Target, a cyclophilin TM1367-like domain-containing protein from a candidate division WOR-3 bacterium: MEFLEPKRIKVNIGGVIFRGTLNDTKTATEIYRILPIQSRGEVWGQEIYFYIPVKLENEAPVTEVKLGDIAYWPEGHALCVFLGLTPLSPNTSKLIPAAPVTVVGKVEAKLGDFLKIKQFTVRIEKDLTAQK

Starting binder, an antibody Fv with each chain numbered sequentially: VH: QVQLQQSDAELVKPGASVKISCKASGYTFTSSSMHWAKQKPEQGLEWIGYIIPIYDYTKYNEKFKGKATLTADKSSSTAYMQLNSLTSEDSAVYFCKRWLSGHWGQGTTLTVSS VL: DIQMTQSPASLSVSVGETVTITCRASENINGFLAWYQQKQGKSPQLLVYAADELEDGVPSRFSGSGSGTQYSLKINSLQSEDFGSYYCQHHTLQGHTFGGGTRLEIK

A model of the two together, with the target as the first chain:
Amino acid sequence: MEFLEPKRIKVNIGGVIFRGTLNDTKTATEIYRILPIQSRGEVWGQEIYFYIPVKLENEAPVTEVKLGDIAYWPEGHALCVFLGLTPLSPNTSKLIPAAPVTVVGKVEAKLGDFLKIKQFTVRIEKDLTAQK
Amino acid sequence: QVQLQQSDAELVKPGASVKISCKASGYTFTSSSMHWAKQKPEQGLEWIGYIIPIYDYTKYNEKFKGKATLTADKSSSTAYMQLNSLTSEDSAVYFCKRWLSGHWGQGTTLTVSS
Amino acid sequence: DIQMTQSPASLSVSVGETVTITCRASENINGFLAWYQQKQGKSPQLLVYAADELEDGVPSRFSGSGSGTQYSLKINSLQSEDFGSYYCQHHTLQGHTFGGGTRLEIK
Repeated sequence: MEFLEPKRIKVNIGGVIFRGTLNDTKTATEIYRILPIQSRGEVWGQEIYFYIPVKLENEAPVTEVKLGDIAYWPEGHALCVFLGLTPLSPNTSKLIPAAPVTVVGKVEAKLGDFLKIKQFTVRIEKDLTAQK
Repeated sequence: QVQLQQSDAELVKPGASVKISCKASGYTFTSSSMHWAKQKPEQGLEWIGYIIPIYDYTKYNEKFKGKATLTADKSSSTAYMQLNSLTSEDSAVYFCKRWLSGHWGQGTTLTVSS
Repeated sequence: DIQMTQSPASLSVSVGETVTITCRASENINGFLAWYQQKQGKSPQLLVYAADELEDGVPSRFSGSGSGTQYSLKINSLQSEDFGSYYCQHHTLQGHTFGGGTRLEIK
């Protein structure tokens, strides 16, 4: 059985850099293929969401996500990055998106990282530095 | 073939309440939020609020808090809007719609008349 | 709630002209803005979302633009079927208020 190489990514939110990977969903594969993406983000609690130029189905919808997850929200035409509590979340161990989403990846994040962000322009791109 | 089928027109007296329904078909009802809008004759659209059926979460335009109550029945894929304490200002066409889709209900005309 | 100020309220133009309708948000909505067309007696139809993304099947003579608090819908080479009412709406998770509308009439 062959191991797939990780789809390494870098997410820059207002100058704060988060490194991570996209997963092996069809959704994540399509997103990775069209990187880089730059868009202005909007916040919902400590979630940041931003427009992406894809129209895909909700491949594997979930109603709960984890800190650092990146998810695709089809109706919003957006990626979502979860850096802490959303308005629906009961605690930091149970993050609830605004609608069912498909998790497409994750970044390394710690509680409190959201507070470092002063503006919400988002750039997500392939992380070629991790290959060196 | 997404369809949003709204309940029939209503003629009611001032002070009464009415409950308008919006039955969804052709998609998974809990996969999206359901929005409601008001349009008075020859006037613009007003956003009333939305419900996220899977969570029973509602968000209202402040103007409609206390006037409108949004609910959903997941087993029948039906969203509801109740309007209370009706006055002539509530006479309008009311639409349900999905978020950012071309799929709107056909509208329900409410007439409040003494 | 975020307020949407749409202008003009009405506009009389001839077929073949180019029109621009504007919408201003009371707060930065970061491009989360939609445009709708409504024919009399019909439900609204989505034209544009995310400020500048055309809905499938919408003619290319329609275009959206803008950022921050200022947004526009442009109709190039107006056709007879384009007359009707137009509305902007922000679509952030904070709310979904509509602009006041623009009635586009034949001159």

The site spans target strands carrying R40, E42, W44, Y49, Y51, W73 and H77, a helical segment with E75, and loops that include K55, N58, T63, L88 and I96 through P100. All structures and binding outcomes here are computed, not measured. Each round is compared with the parent sequence, the best design up to that point.

## Round 1: light-chain 93

In your opinion, does light-chain L93F push affinity up or down?

Prediction: Down. In the parent sequence, this CDR-L3 leucine rests against target W44, Y49, W73 and A98, and its backbone hydrogen-bonds to target Y49. The variant cannot be placed reliably, so its contacts are unknown. A rigid ring may fit poorly among these aromatics.

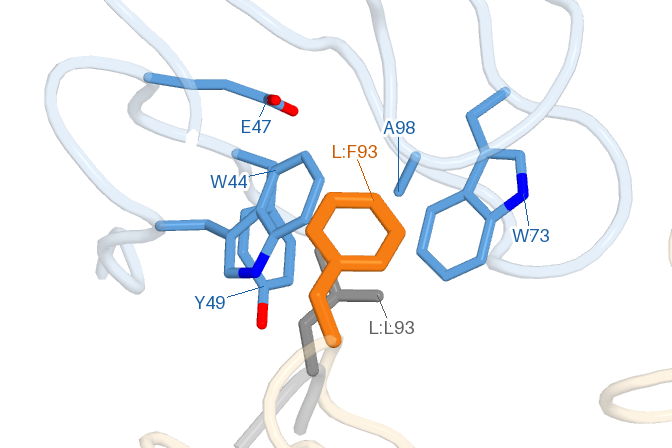
Light-chain L93F beside target W44, Y49, W73 and A98, with the old side chain gray, the new one orange and target residues blue. In every panel, a dashed line is a polar contact in that particular model; a bond that most other predictions lack is treated as absent in the text.

## Round 2: heavy-chain 31

Is heavy-chain S31D a gain or a loss for binding, in your view?

Prediction: Seemingly a gain. The CDR-H1 serine only grazes target P100, whereas aspartate hydrogen-bonds to target N58. A carboxylate is a good acceptor for an asparagine amide, which may explain the benefit. S31D joins the parent sequence.

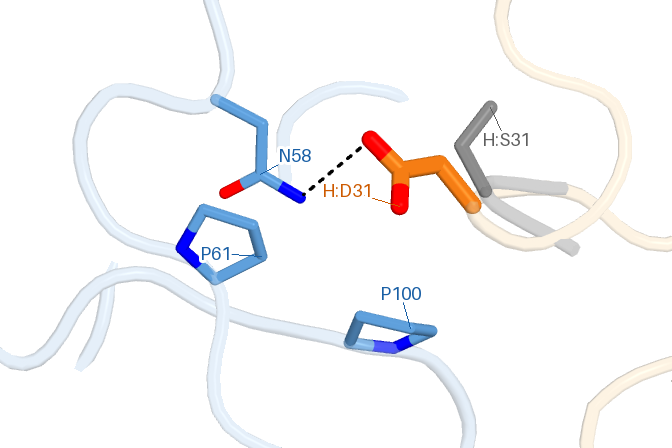
Heavy-chain S31D with target N58, P61 and P100.

## Round 3: light-chain 31

True or false: light-chain G31D changes binding very little.

Prediction: False; binding improves. The CDR-L1 glycine makes no lasting contact with the target. Aspartate lies against target R40 and forms a salt bridge with it, so the gain probably comes from pairing opposite charges. G31D is carried forward too.

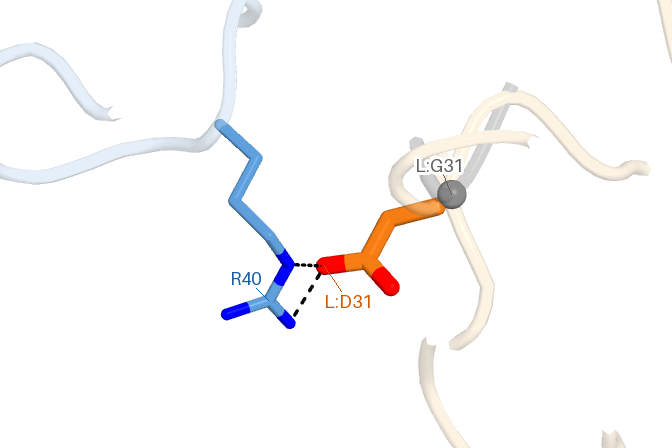
Light-chain G31D with target R40.

## Round 4: heavy-chain 52, light-chain 31

Does heavy-chain I52L/light-chain D31F outperform the parent sequence?

Prediction: No, it underperforms badly. Leucine in CDR-H2 touches target A98 just as isoleucine does. Phenylalanine still lies against target R40 but cannot form the salt bridge. That loss is a plausible cause, although the altered branching at heavy-chain 52 may contribute.

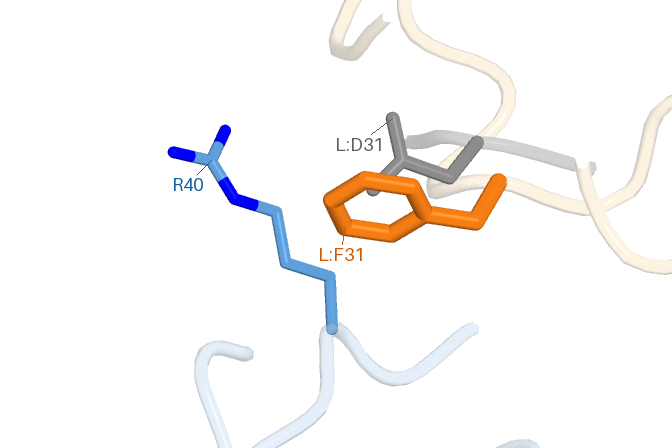
Light-chain D31F with target R40.

## Round 5: heavy-chain 52

Which way would you expect heavy-chain I52E to move affinity?

Prediction: Sharply down. Isoleucine offers a nonpolar surface to target A98, and with glutamate the complex has no dependable model. The likely problem is a charge placed against a methyl group that cannot compensate for lost hydration.

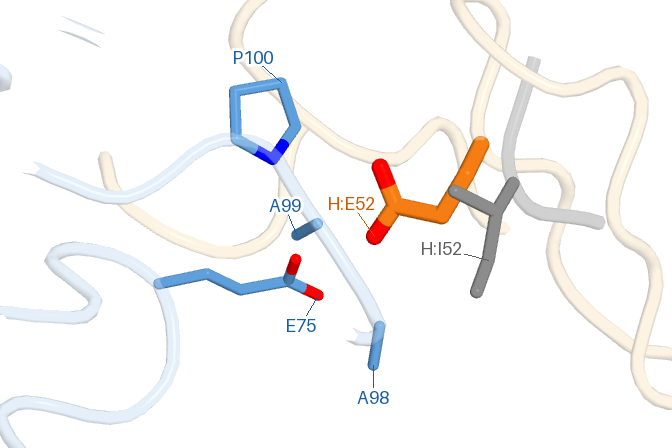
Heavy-chain I52E with target E75, A98, A99 and P100.

## Round 6: heavy-chain 31, light-chain 50

Would you call heavy-chain D31P/light-chain A50L a gain or a loss?

Prediction: Seemingly a large loss. In the parent sequence, the aspartate bonds to target N58 and the small CDR-L2 alanine sits against target Y51. The variant's placement is uncertain. Proline cannot make that side-chain bond and constrains the loop, while leucine may crowd the tyrosine; either could be responsible.

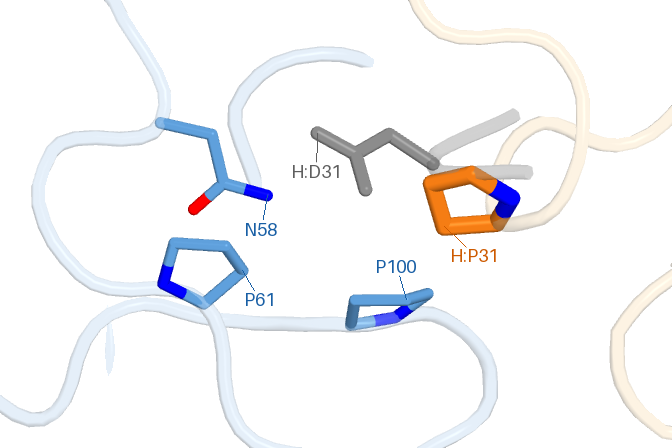
Heavy-chain D31P, laid onto the parent sequence's pose, with target N58, P61 and P100.

## Round 7: heavy-chain 55, light-chain 32

True or false: heavy-chain Y55W/light-chain F32N leaves binding about the same.

Prediction: False; binding deteriorates greatly. The CDR-H2 tyrosine nestles against target T63, L88, I96 and A98 and hydrogen-bonds to the target's P97 backbone. Tryptophan keeps all of this except the A98 contact.

In CDR-L1, asparagine trades phenylalanine's packing against target G41, E42, Y49 and Y51 for a hydrogen bond to E42. The salt bridge from light-chain E55 to target K55 also disappears. Lost aromatic packing looks costly, but neither mutation is tested alone.

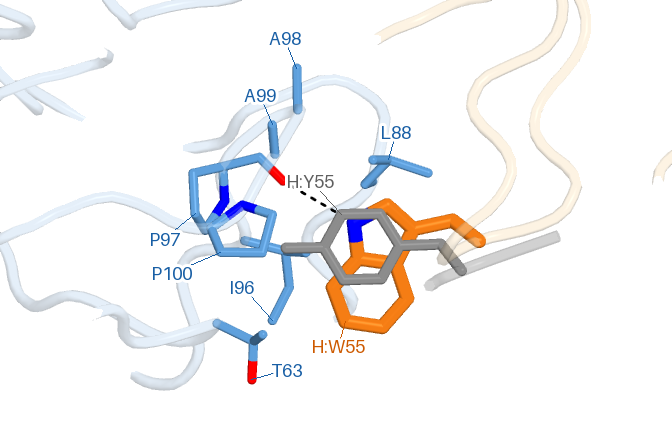
Heavy-chain Y55W with target T63, L88, I96, P97 and A98.

## Round 8: heavy-chain 31 and 100

Does heavy-chain D31R/L100T bind better than the parent sequence?

Prediction: No, it falls far short. Arginine gives up the bond to target N58 and merely brushes target A99 and P100. In CDR-H3, leucine packs against target Y51 and H77, while the shorter, more polar threonine holds no stable contact. Heavy-chain S33 also loses its backbone hydrogen bond to target E75. Any of these losses could contribute.

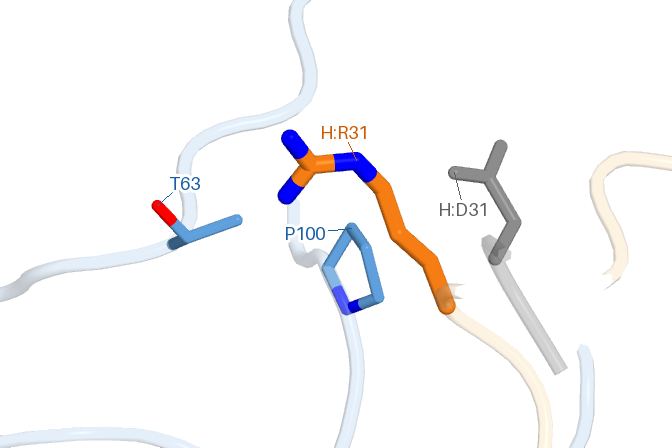
Heavy-chain D31R near target T63 and P100, with the old binder laid onto the new pose.

## Round 9: light-chain 30 and 32

Do you think light-chain N30D/F32R raises or lowers affinity?

Prediction: It lowers it. The CDR-L1 asparagine hydrogen-bonds to target E42, whereas aspartate, which shares the glutamate's charge, only skims target R40 and G41. Arginine forms a salt bridge with target E42, packs against E42 and Y51, and bonds to the target backbone at R40 and Y49. These new bonds apparently fail to repay the loss of the ring, the asparagine or both.

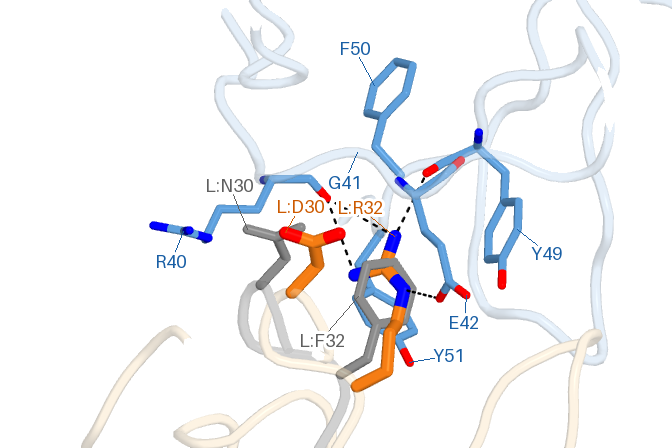
Light-chain N30D/F32R with target R40, G41, E42, Y49 and Y51.

## Round 10: heavy-chain 55

How would you judge heavy-chain Y55R, as a gain or a loss?

Prediction: Seemingly a loss. Arginine keeps the tyrosine's bond to the target's P97 backbone and its contact with I96, and adds a bond to the T63 backbone. However, it no longer packs against target T63, L88 or A98. This suggests that the patch values a broad ring more than an extra hydrogen bond.

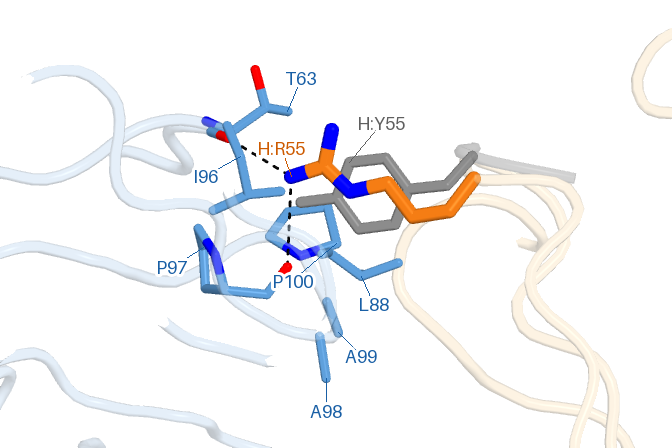
Heavy-chain Y55R with target T63, L88, I96, P97 and A98.

## Round 11: heavy-chain 33 and 55

True or false: heavy-chain S33F/Y55I makes little difference to binding.

Prediction: False; binding deteriorates severely. The CDR-H1 serine bonds to target E75 through both backbone and side chain. Phenylalanine lacks its hydroxyl, and isoleucine lacks the tyrosine's ring and hydroxyl. No trustworthy arrangement emerges, and this pair alone cannot show which mutation is at fault.

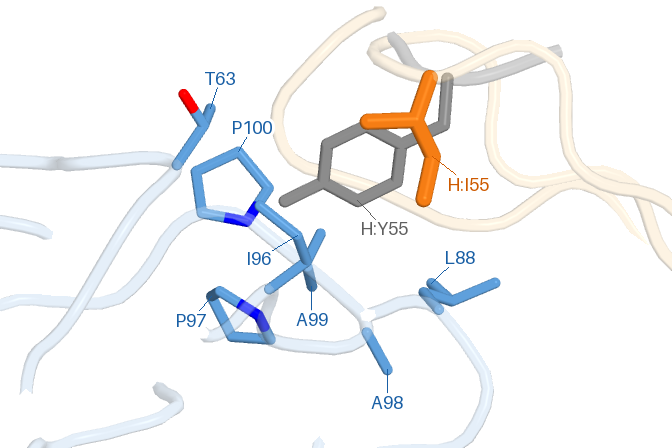
Heavy-chain Y55I, from the S33F/Y55I variant, with target T63, L88, I96, P97 and A98.

## Round 12: heavy-chain 55

Does heavy-chain Y55I on its own outperform the parent sequence?

Prediction: No, it underperforms by a wide margin. Again the binder's position is unresolved. Isoleucine is nonpolar, but it is probably too short to cover the patch around target L88 and I96, and its side chain cannot bond to the P97 backbone. Y55I could therefore account for round 11 by itself.

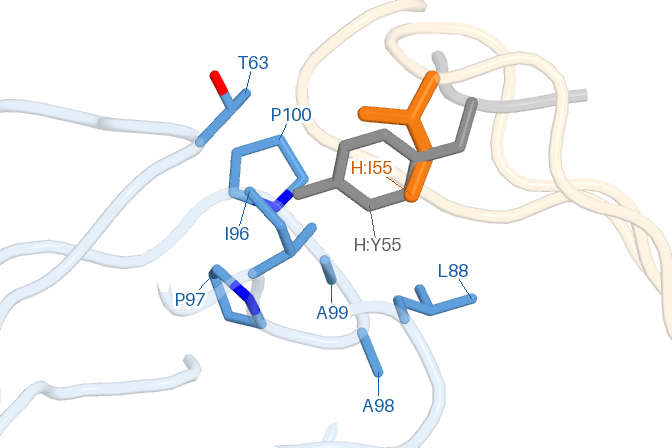
Heavy-chain Y55I with target T63, L88, I96, P97 and A98.

## Round 13: heavy-chain 33, light-chain 93

Where does heavy-chain S33F/light-chain L93M take affinity, up or down?

Prediction: Up. Phenylalanine gives up serine's side-chain bond to target E75, keeps the backbone bond, and gains packing against target W73 and A98. Methionine retains leucine's contacts with target W44, Y49 and A98 and the backbone bond to Y49, but leaves W73. Heavy-chain D31 now also rests against target P100.

The new ring may take over at target W73 while the flexible methionine adjusts, though neither mutation can be credited separately. Both enter the parent sequence.

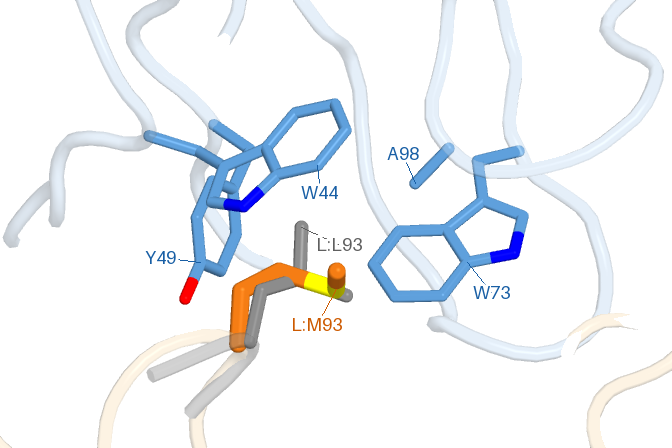
Light-chain L93M with target W44, Y49, W73 and A98.

## Round 14: heavy-chain 33 and 100

Is heavy-chain F33S/L100T, to your mind, a gain or a loss?

Prediction: Seemingly a large loss. Serine regains its side-chain bond to target E75 but surrenders the packing against W73 and A98. Threonine bonds to the target's E75 backbone and abandons Y51 and H77. Light-chain F32 also loses touch with target G41. Polar bonds seem a poor exchange for this packing, although the two mutations' shares are unknown.

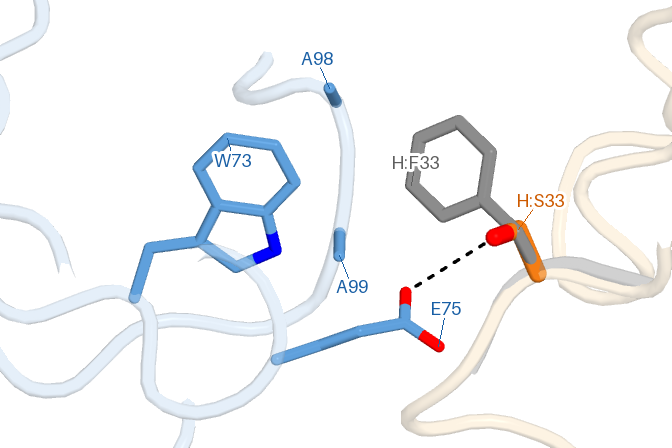
Heavy-chain F33S with target W73, E75, A98 and A99.

## What the target wants

The best design, from round 13, carries heavy-chain S31D/S33F and light-chain G31D/L93M. Its interface is modelled with confidence, and it is predicted to bind far better than the starting binder.

Its sequence: VH: QVQLQQSDAELVKPGASVKISCKASGYTFTDSFMHWAKQKPEQGLEWIGYIIPIYDYTKYNEKFKGKATLTADKSSSTAYMQLNSLTSEDSAVYFCKRWLSGHWGQGTTLTVSS VL: DIQMTQSPASLSVSVGETVTITCRASENINDFLAWYQQKQGKSPQLLVYAADELEDGVPSRFSGSGSGTQYSLKINSLQSEDFGSYYCQHHTMQGHTFGGGTRLEIK

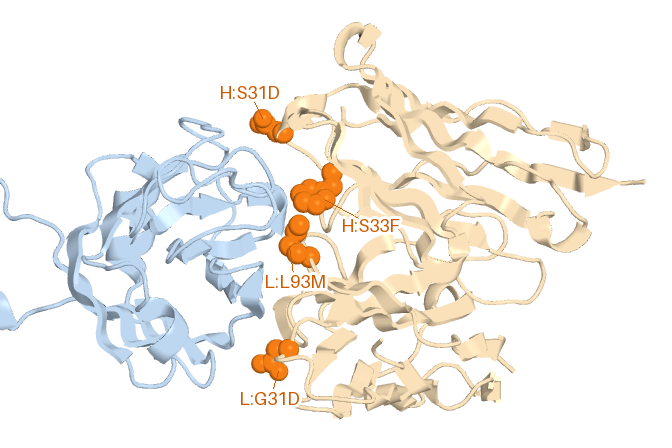
The whole final complex, with the target pale blue, the binder pale orange and side chains that differ from the start as orange spheres.

The predictions favor tyrosine at heavy-chain 55, covering target T63, L88, I96 and A98 while bonding to the P97 backbone, and nonpolar isoleucine at heavy-chain 52 against target A98. They also favor heavy-chain F33 together with light-chain M93 around target W44, Y49, W73 and A98. Light-chain F32 and heavy-chain L100, which flank target Y51, appear worth keeping, as do light-chain N30 and A50, though each is changed only in combination.

Aspartate is favored at light-chain 31, opposite target R40, and at heavy-chain 31, although the latter ends up against target P100 without its earlier bond to N58. Untested salt bridges complete the modelled interface, joining heavy-chain R98 to target E75 and light-chain E55 and D56 to target K55.

The predictions argue against glutamate at heavy-chain 52, arginine or isoleucine at heavy-chain 55, phenylalanine at light-chain 93 and, more tentatively, trading broad nonpolar packing for extra hydrogen bonds.